Side chain by side chain: a nanobody against a Pseudomonas MBG domain

The starting design is a 122-residue nanobody, modelled with its three CDR loops and part of its framework against a mostly loop-built surface of an MBG domain-containing protein from Pseudomonas aeruginosa. All structures and binding effects described here come from computation, and none from measurement.

Target sequence: VYGINQGGLGRISGNYDLDYKGNNLTINKALLNVIAEGKTKVYGDADPRLTYPVSGLRNGDSAGSILTGGLNRDAGENVGVYGINQGDLALNSGNYDLSYQGNNLTITKALLNVIADA

Starting design: QVQLQESGGGLVQAGGSLRLSCAAAGRISSNGFMGWFRQAPGKEREFVGTMELSDGDTYYADSVKGRFIISRDNAKNTVYLQMNSLKPEDTAVYYCAATGDDDSPPGAFVYWGQGTQVTVSS

The two are predicted to dock like this:
């Protein structure tokens, strides 16, 4: 019995869970904006933890009471650019609409030192 | 509950330097983040840089990388933003922010200071 519980069921179907919960728009809802922060790492490093500012919370609500889950990113470890996605970040409240704007994880080249005998 | 207080803003000529401070009152989880955001007039608030509190690792927006340095004073629960080689484009209100406790979603910045104005004249 989780406050986020039924959000887990929605994860079976890509955007299914979010679309299903979004049908609660018969009441004026507050807009909660989430904009993913861009990240970089060097090839071979562990991923940085993903972060984002939260704005639009109404007085008395905490982010933990109205949001569940978290961001993820496109798979891959080669040098390149990977989308940071909403993942399973979802509302746990009928009083908000969620607006998500993504960003990128950029993986850059590592320095390889090659030393030749003189 | 965490309260954040910025200081150190002001007017500085382009090319100059300025150091902002953010003092935190209350407990921020050791696995959380503190960081800096800014908002220029008429623009959305944008990310500047953050520090992971567990190990001091820092992350910066491309626009400030190499010019801005985040550091901290372990004894004072204070995080700093050293801003070097300032440009008129750096003019903004600078906000200190922190992530929530274990009950908050991972990585969500939910505590905000009141902001401090930085003005860089050309």
């Amino acid at each position: 019995v989780y406050g986020i519980n039924q959000g887990g069921l929605g994860r079976i179907s890509g955007n299914y869970d979010l679309d299903y919960k979004g049908n609660n728009l018969t009441i004026n809802k507050a807009l909660l904006n989430v904009i993913a922060e861009g990240k970089t790492k060097v090839y071979g490093d562990a991923d940085p933890r993903l972060t984002y500012p939260v704005s639009g919370l109404r007085n008395g609500d905490s982010a933990g009471s109205i949001l569940t889950g978290g961001l993820n990113r496109d798979a891959g470890e080669n040098v390149g650019v990977y989308g940071i996605n909403q993942g399973d970040l979802a509302l746990n409240s009928g009083n908000y609409d969620l607006s998500y704007q993504g960003n990128n994880l950029t993986i850059t080249k590592a320095l390889l030192n090659v030393i030749a005998d003189a | 509950q965490v309260q954040l207080q910025e200081s150190g803003g002001g007017l500085v000529q382009a090319g100059g330097s300025l150091r902002l401070s953010c003092a935190a009152a209350g407990r921020i989880s050791s696995n959380g983040f503190m960081g800096w955001f800014r908002q220029a007039p008429g623009k959305e608030r944008e990310f500047v840089g953050t520090m992971e509190l567990s190990d001091g690792d820092t992350y910066y927006a491309d626009s400030v990388k190499g010019r801005f340095i985040i550091s901290r004073d372990n004894a004072k629960n204070t995080v700093y933003l050293q801003m070097n080689s300032l440009k008129p484009e750096d003019t903004a209100v600078y906000y200190c922010a922190a992530t929530g406790d274990d009950d908050s979603p991972p990585g969500a910045f939910v505590y905000w200071g009141q902001g401090t104005q930085v003005t860089v004249s050309s």

Residues are numbered sequentially along each chain, with no antibody numbering scheme. In CDR3, the binder's Gly107 and Phe109 pair their backbones with the target's Tyr52 and Val54, while binder Pro105 rests on the target's Ala63, Gly64 and Leu67. The target's Arg49 is met by Asn31 and Phe33 of CDR1 and forms a salt bridge with Glu52 of CDR2. Framework residues Phe37, Phe47 and Trp112 between them cover the target's Glu37 and Pro53.

Each trial makes a substitution in the parent sequence, meaning the best design so far, and is judged against it.

Does arginine in place of the binder's Pro106 compromise predicted binding relative to the parent sequence?

Result: Yes, it is predicted to compromise it. This CDR3 proline only grazes the target's Leu50, Tyr52 and Gly69, yet with arginine no reliable pose emerges. Proline's ring may help hold the loop's shape in this sequence, though the contacts cannot establish that. The starting design remains the parent.

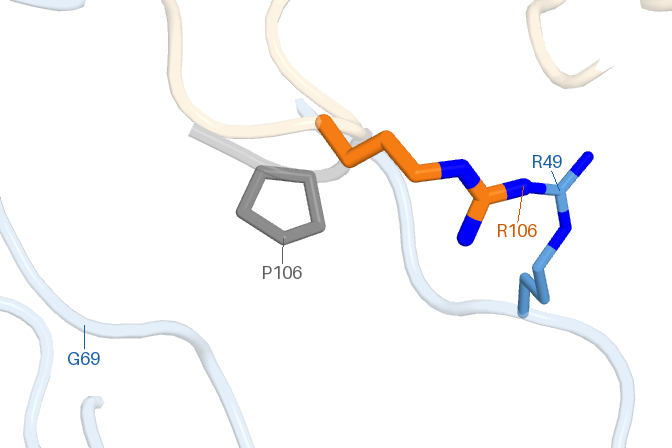
Arginine in place of Pro106, overlaid on the parent's pose near target Arg49 and Gly69, with the old side chain gray, the new one orange and target residues blue. Throughout, dashed lines are the polar contacts of just the one model drawn; only those that persist from model to model count as bonds in the text.

Glutamine in place of the binder's Tyr59: good idea or bad idea for binding?

Result: Good idea, as predicted affinity rises. In CDR2, tyrosine lies against the target's Pro48. Glutamine instead reaches a target strand, leaning on Lys39 and hydrogen bonding to the backbone of Thr40. A flexible amide is a natural partner for exposed backbone, which probably explains the gain. Gln59 joins the parent sequence.

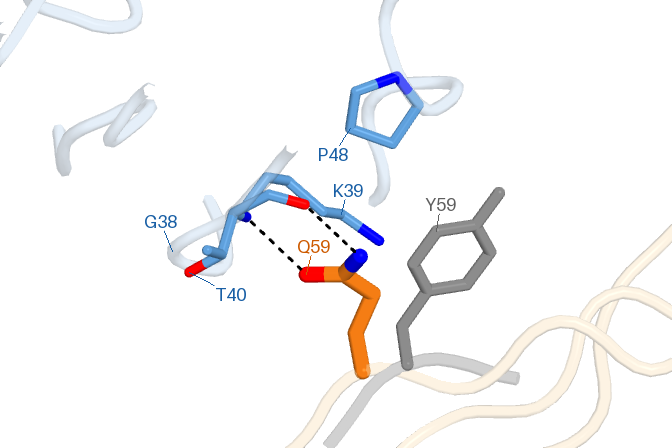
Glutamine in place of Tyr59, with target Gly38, Lys39, Thr40 and Pro48.

How would you describe the impact on binding of glycine in place of the binder's Phe109?

Result: Strongly negative, most likely. This CDR3 phenylalanine lies against the target's Glu37, Thr51 and Tyr52, while its backbone bonds to Tyr52 and Val54. The glycine variant cannot be placed with confidence. Removing the ring probably leaves a hollow and loosens the backbone just where it pairs with the target.

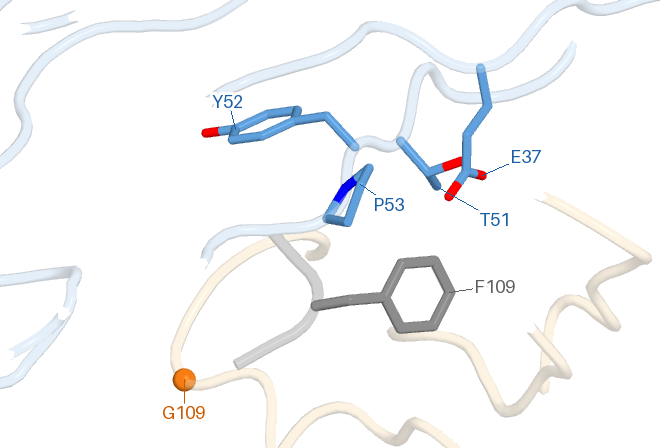
Glycine in place of Phe109, overlaid on the parent's pose near target Glu37, Thr51, Tyr52 and Pro53.

Could valine in place of the binder's Phe33 cost it some of its grip on the target?

Result: No, the modelled grip tightens. Phenylalanine in CDR1 touches the target's Arg49 and Thr51, whereas valine touches only Arg49 in this model. Contact alone does not explain the gain, but a compact hydrophobic group may leave the long arginine more room to settle. Val33 is carried forward alongside Gln59.

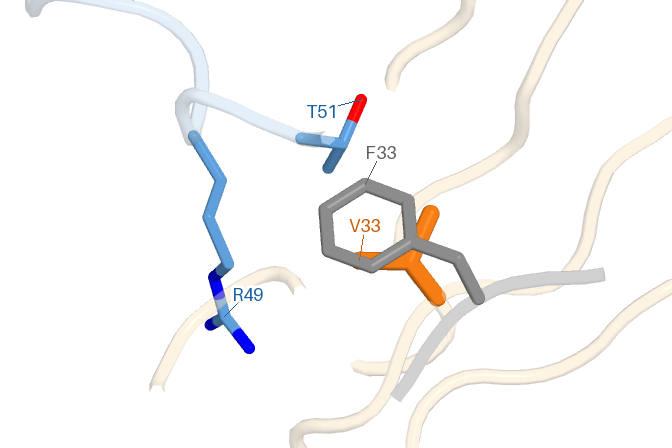
Valine in place of Phe33, with target Arg49 and Thr51.

Might the variant with tyrosine back in place of the binder's Gln59 be expected to bind more poorly?

Result: Yes, poorer binding is expected. By now glutamine touches the target's Pro48 as well as Lys39, and still bonds to the backbone of Thr40. Tyrosine keeps only Pro48. The preference for glutamine thus holds with either residue at binder position 33, and Gln59 stays.

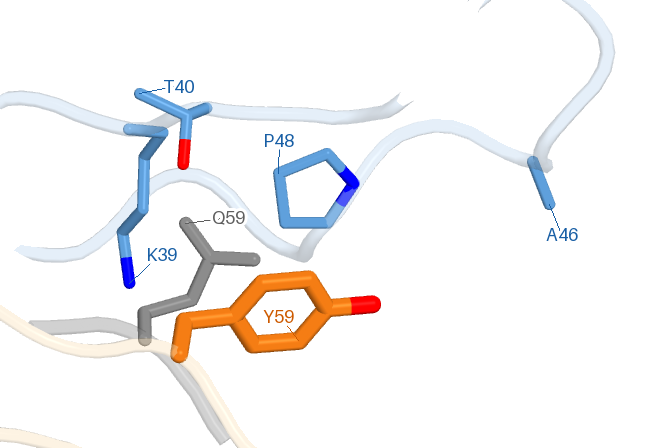
Tyrosine in place of Gln59, with target Lys39, Thr40, Ala46 and Pro48.

With Val33 now present, does glycine in place of the binder's Phe109 make it less sticky toward the target?

Result: Yes, far less sticky by prediction. The ring that covered the target's Glu37, Thr51 and Tyr52 is gone, and again no dependable pose appears. The change in CDR1 has evidently not relieved the reliance on this CDR3 side chain.

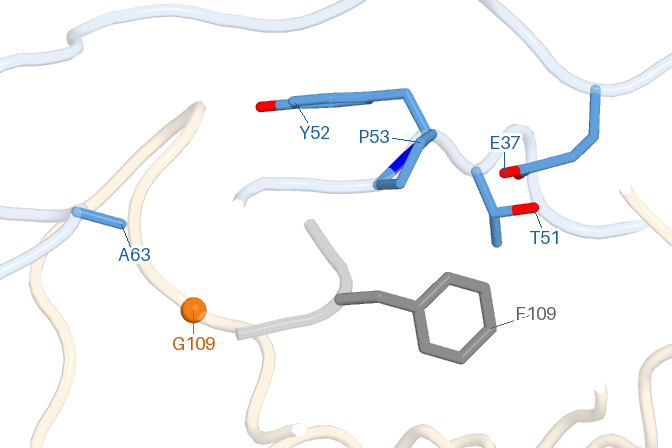
Glycine in place of Phe109, overlaid on the parent's pose near target Glu37, Thr51, Tyr52, Pro53 and Ala63.

Does serine in place of the binder's Phe109 compromise binding?

Result: Yes, severely, according to the prediction. Serine has a less flexible backbone than glycine and a hydroxyl that could in principle bond to the target's Glu37 or Thr51, but the pose is still uncertain. That points to the missing ring, more than to glycine's flexibility, as the problem.

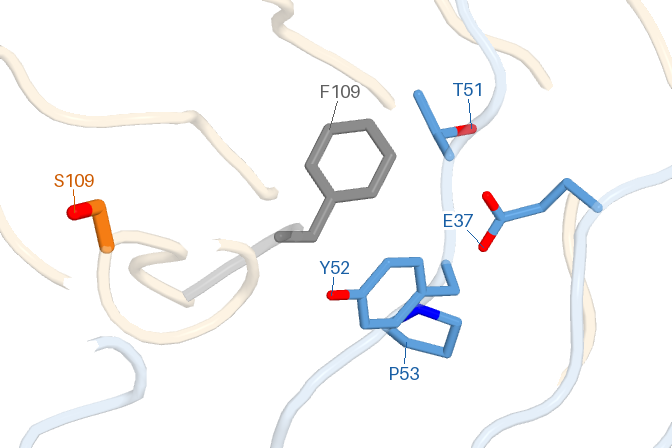
Serine in place of Phe109, overlaid on the parent's pose near target Glu37, Thr51, Tyr52 and Pro53.

Glutamine in place of the binder's Asp103: good idea or bad idea?

Result: Neither, really, since predicted binding holds about steady. Both side chains at this CDR3 position just brush the target's Gly64. Removing a charge so far out on the rim seems to matter little, and the parent sequence keeps Asp103.

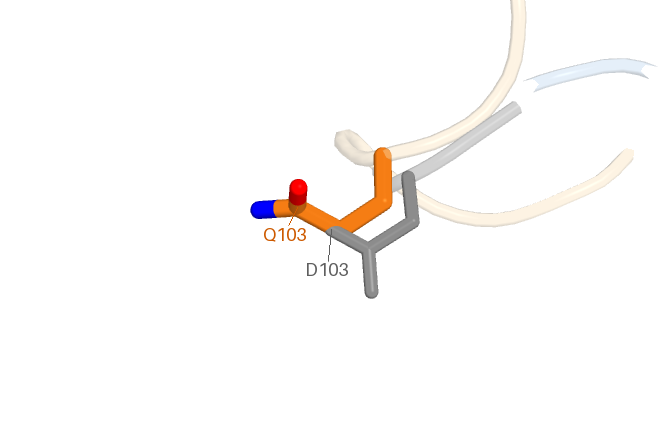
Glutamine in place of Asp103, with no target residue close enough to be drawn.

What is the impact on binding of aspartate in place of the binder's Ala108?

Result: Very negative, most likely. Alanine tucks against the target's Tyr52, between the two CDR3 residues that bond to that tyrosine's backbone. Aspartate yields no trustworthy pose. A carboxylate here would probably have to shed its water without finding a positive partner, which is costly.

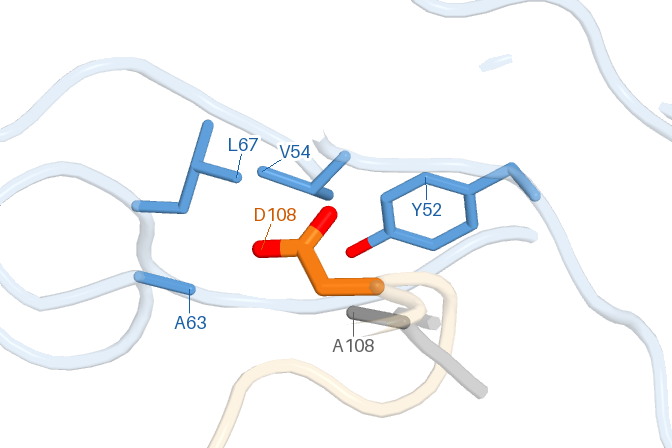
Aspartate in place of Ala108, overlaid on the parent's pose near target Tyr52, Val54, Ala63 and Leu67.

Could tyrosine in place of the binder's Val33 cost it some grip?

Result: Yes, the computed grip loosens. Tyrosine touches the target's Arg49 as valine does, but that arginine loses its hydrogen bond with binder Asn31 and its salt bridge with binder Glu52. Binder Phe109 also slips off the target's Tyr52. Valine has now outdone both aromatic residues, suggesting that a ring crowds this spot.

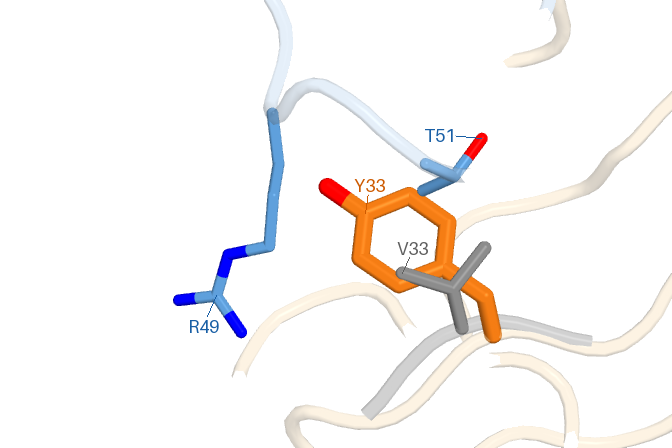
Tyrosine in place of Val33, with target Arg49 and Thr51.

Might arginine in place of the binder's Gly107 be expected to weaken binding?

Result: Yes, much poorer binding is expected. Glycine contributes a backbone hydrogen bond to the target's Tyr52, and with arginine the complex has no convincing arrangement. One plausible cause is repulsion, since the new positive charge would sit near the target's Arg49.

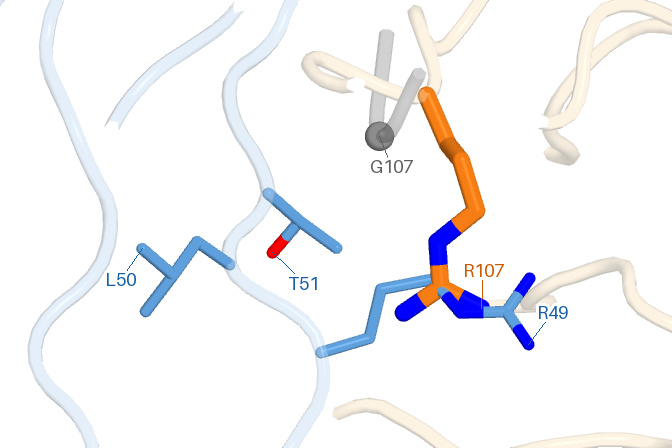
Arginine in place of Gly107, overlaid on the parent's pose near target Arg49, Leu50 and Thr51.

With tyrosine in place of the binder's Phe109, does it become less sticky toward the target?

Result: No, it is predicted to be about equally sticky. The ring still covers the target's Glu37, Thr51 and Tyr52, reaches Pro53 too, and adds hydrogen bonds to Glu37 and Thr51. However, the bonds from binder residues 109 and 112 to the target's Val54 backbone disappear, as does the salt bridge from binder Glu52 to target Arg49. Gains and losses appear to cancel, and Phe109 stays.

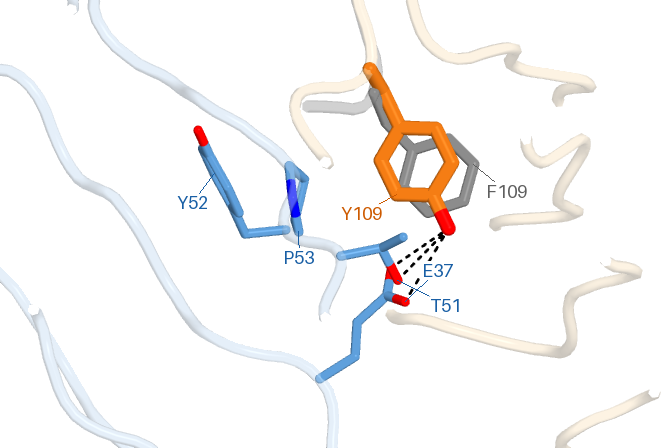
Tyrosine in place of Phe109, with target Glu37, Thr51, Tyr52 and Pro53.

Does tryptophan in place of the binder's Thr50 compromise binding?

Result: Yes, the predicted loss is large. Threonine in CDR2 hardly reaches the target's Lys39, while tryptophan presses on both Lys39 and Pro48. The added contact does not explain the loss. Binder Gln59 already works this same patch, so the bulky ring may be more than the space comfortably holds.

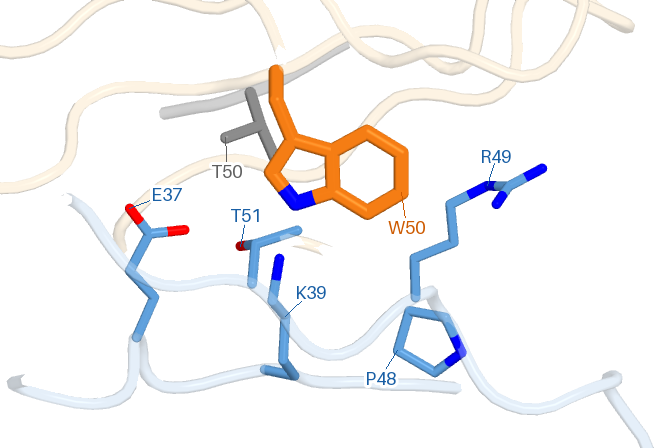
Tryptophan in place of Thr50, with target Glu37, Lys39, Pro48, Arg49 and Thr51.

Is serine in place of the binder's Gly107 a good idea or a bad one?

Result: A bad idea, with a drop in modelled binding. The backbone bond to the target's Tyr52 survives, but the surroundings shift. Binder Pro105 leaves target Leu67, Phe109 trades target Tyr52 for Pro53, and Trp112 loses its bond to target Val54. A new bond from the backbone of binder Pro106 to target Arg49 apparently does not make up for this.

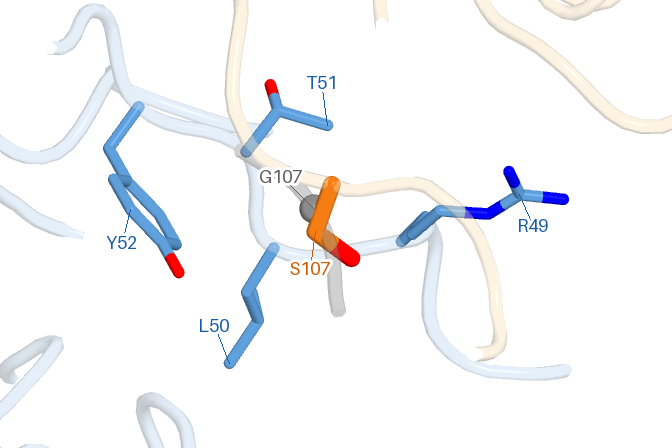
Serine in place of Gly107, with target Arg49, Leu50, Thr51 and Tyr52.

How would you describe the impact of proline in place of the binder's Val110?

Result: Sharply negative, most likely. Valine, late in CDR3, only skims the target's Val54 and Ala63. Proline sits more firmly on Ala63, and binder Asp103 even gains a salt bridge to target Arg49, so the contacts give no reason for the drop. Proline restricts the backbone and removes its amide hydrogen, which could strain the loop right beside Phe109.

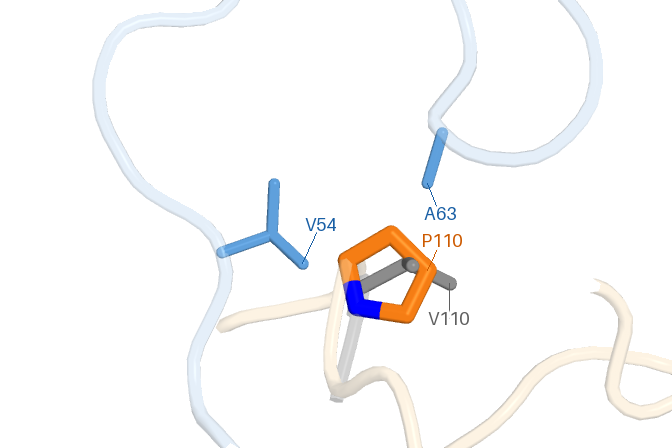
Proline in place of Val110, with target Val54 and Ala63.

Could phenylalanine in place of the binder's Gly107 cost it some grip?

Result: No, the predicted grip stays much as before. The backbone bond to the target's Tyr52 remains, and the ring settles on Arg49 and Thr51. Binder Ser54 and Pro106 gain hydrogen bonds, while Trp112 loses its bond to target Val54. Size alone therefore cannot explain the arginine and serine results. Perhaps any side chain here carries a cost, which the ring repays through packing. Gly107 is retained.

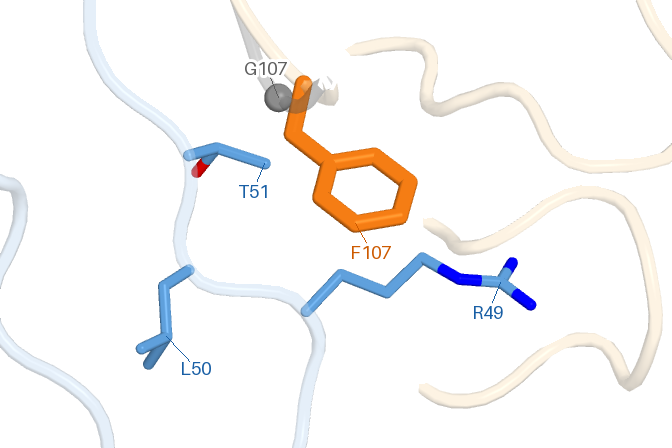
Phenylalanine in place of Gly107, with target Arg49, Leu50 and Thr51.

Might the variant with asparagine in place of the binder's Phe109 bind more poorly?

Result: Yes, far poorer binding is expected. As with glycine and serine, no credible pose is found. Only tyrosine has matched phenylalanine, so the surface around the target's Glu37, Thr51 and Tyr52 seems to want a broad ring that a short polar group cannot replace.

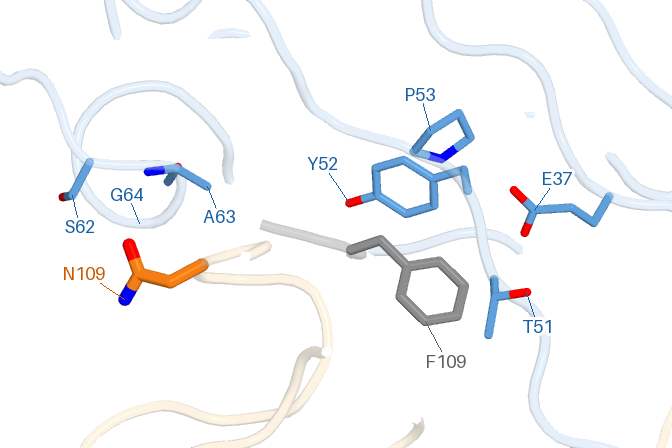
Asparagine in place of Phe109, overlaid on the parent's pose near target residues including Glu37, Thr51, Tyr52 and Pro53.

With Val33 and Gln59 both present, does arginine in place of the binder's Pro106 make it less sticky?

Result: No, it is predicted to become stickier. Where proline made only glancing contact, arginine lies along the target's Gly69 and Gly70 and forms a salt bridge with Asp88, while its backbone bonds to Tyr52 and Gly69. Glycines leave an open surface for a long side chain, and the aspartate complements its charge. This seems to outweigh losing the bonds to target Val54 and the salt bridge between binder Glu52 and target Arg49.

The same substitution hurt the starting design. The backgrounds differ at binder positions 33 and 59, and these trials cannot say whether one or both account for the reversal. Arg106 enters the parent sequence.

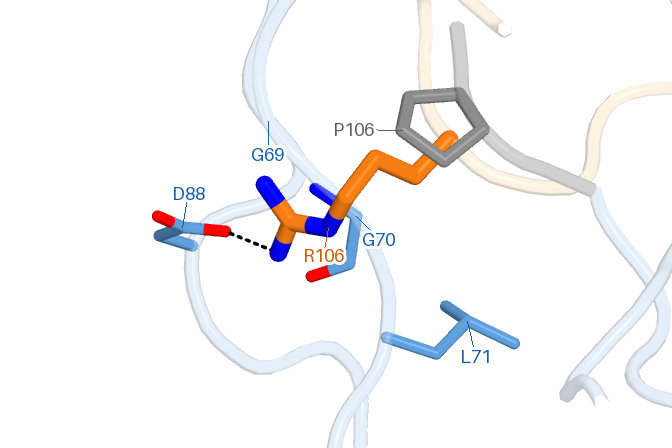
Arginine in place of Pro106, with target Gly69, Gly70, Leu71 and Asp88.

Does isoleucine in place of the binder's Pro105 compromise binding?

Result: Yes, the prediction is weaker binding. In this parent, proline nestles against the target's Ala63, Leu67, Thr68 and Leu89. Isoleucine loses Leu89, although binder Ser104 and Phe109 gain backbone bonds to target Gly69 and Val54, respectively. Proline's compact, rigid ring probably fits this largely hydrophobic patch better, and it stays.

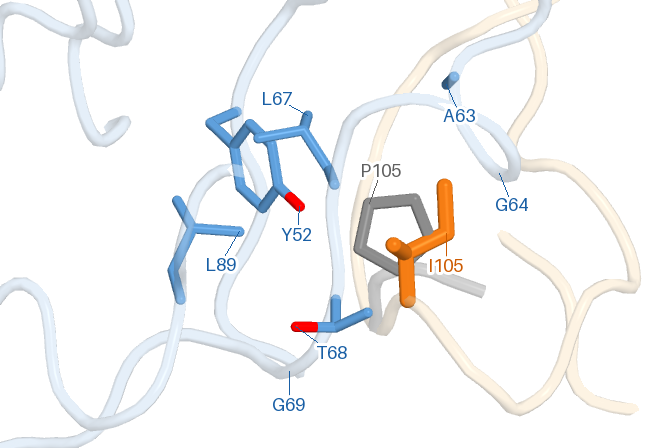
Isoleucine in place of Pro105, with target residues including Ala63, Leu67, Thr68 and Leu89.

The best design overall carries Val33, Gln59 and Arg106. It is predicted to bind far better than the starting design, with moderate confidence in the modelled interface.

Final design: QVQLQESGGGLVQAGGSLRLSCAAAGRISSNGVMGWFRQAPGKEREFVGTMELSDGDTQYADSVKGRFIISRDNAKNTVYLQMNSLKPEDTAVYYCAATGDDDSPRGAFVYWGQGTQVTVSS

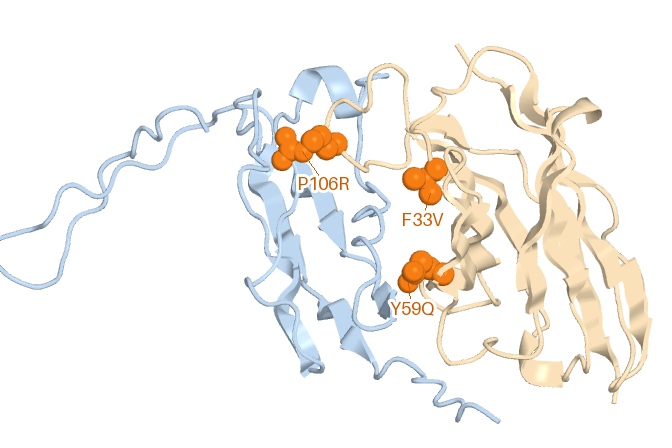
The whole final complex, with the target pale blue, the binder pale orange and the side chains that differ from the start as orange spheres.

What does this target want from a binder? The predictions favor a CDR3 that pairs its backbone with the target's Tyr52 and lays an aromatic ring, phenylalanine or tyrosine at position 109, over target Glu37 and Thr51. They favor alanine over aspartate at 108, and glycine or phenylalanine at 107. Proline at 105 suits the patch around target Leu67 and Leu89, and arginine at 106 reaches target Asp88, though its benefit appears only with Val33 and Gln59 present.

Outside CDR3, they favor a compact hydrophobic residue at binder position 33 beside the target's Arg49, and glutamine at 59 to meet the backbone of target Thr40. The framework aromatics stay against target Glu37 and Pro53, but their importance is untested.

The predictions argue against small side chains at binder position 109, a negative charge at 108, arginine or serine at 107, proline at 110, and bulky rings at 33 or 50. Extra contact alone is a poor guide on this surface, where fit and the rest of the sequence appear to decide whether a side chain helps.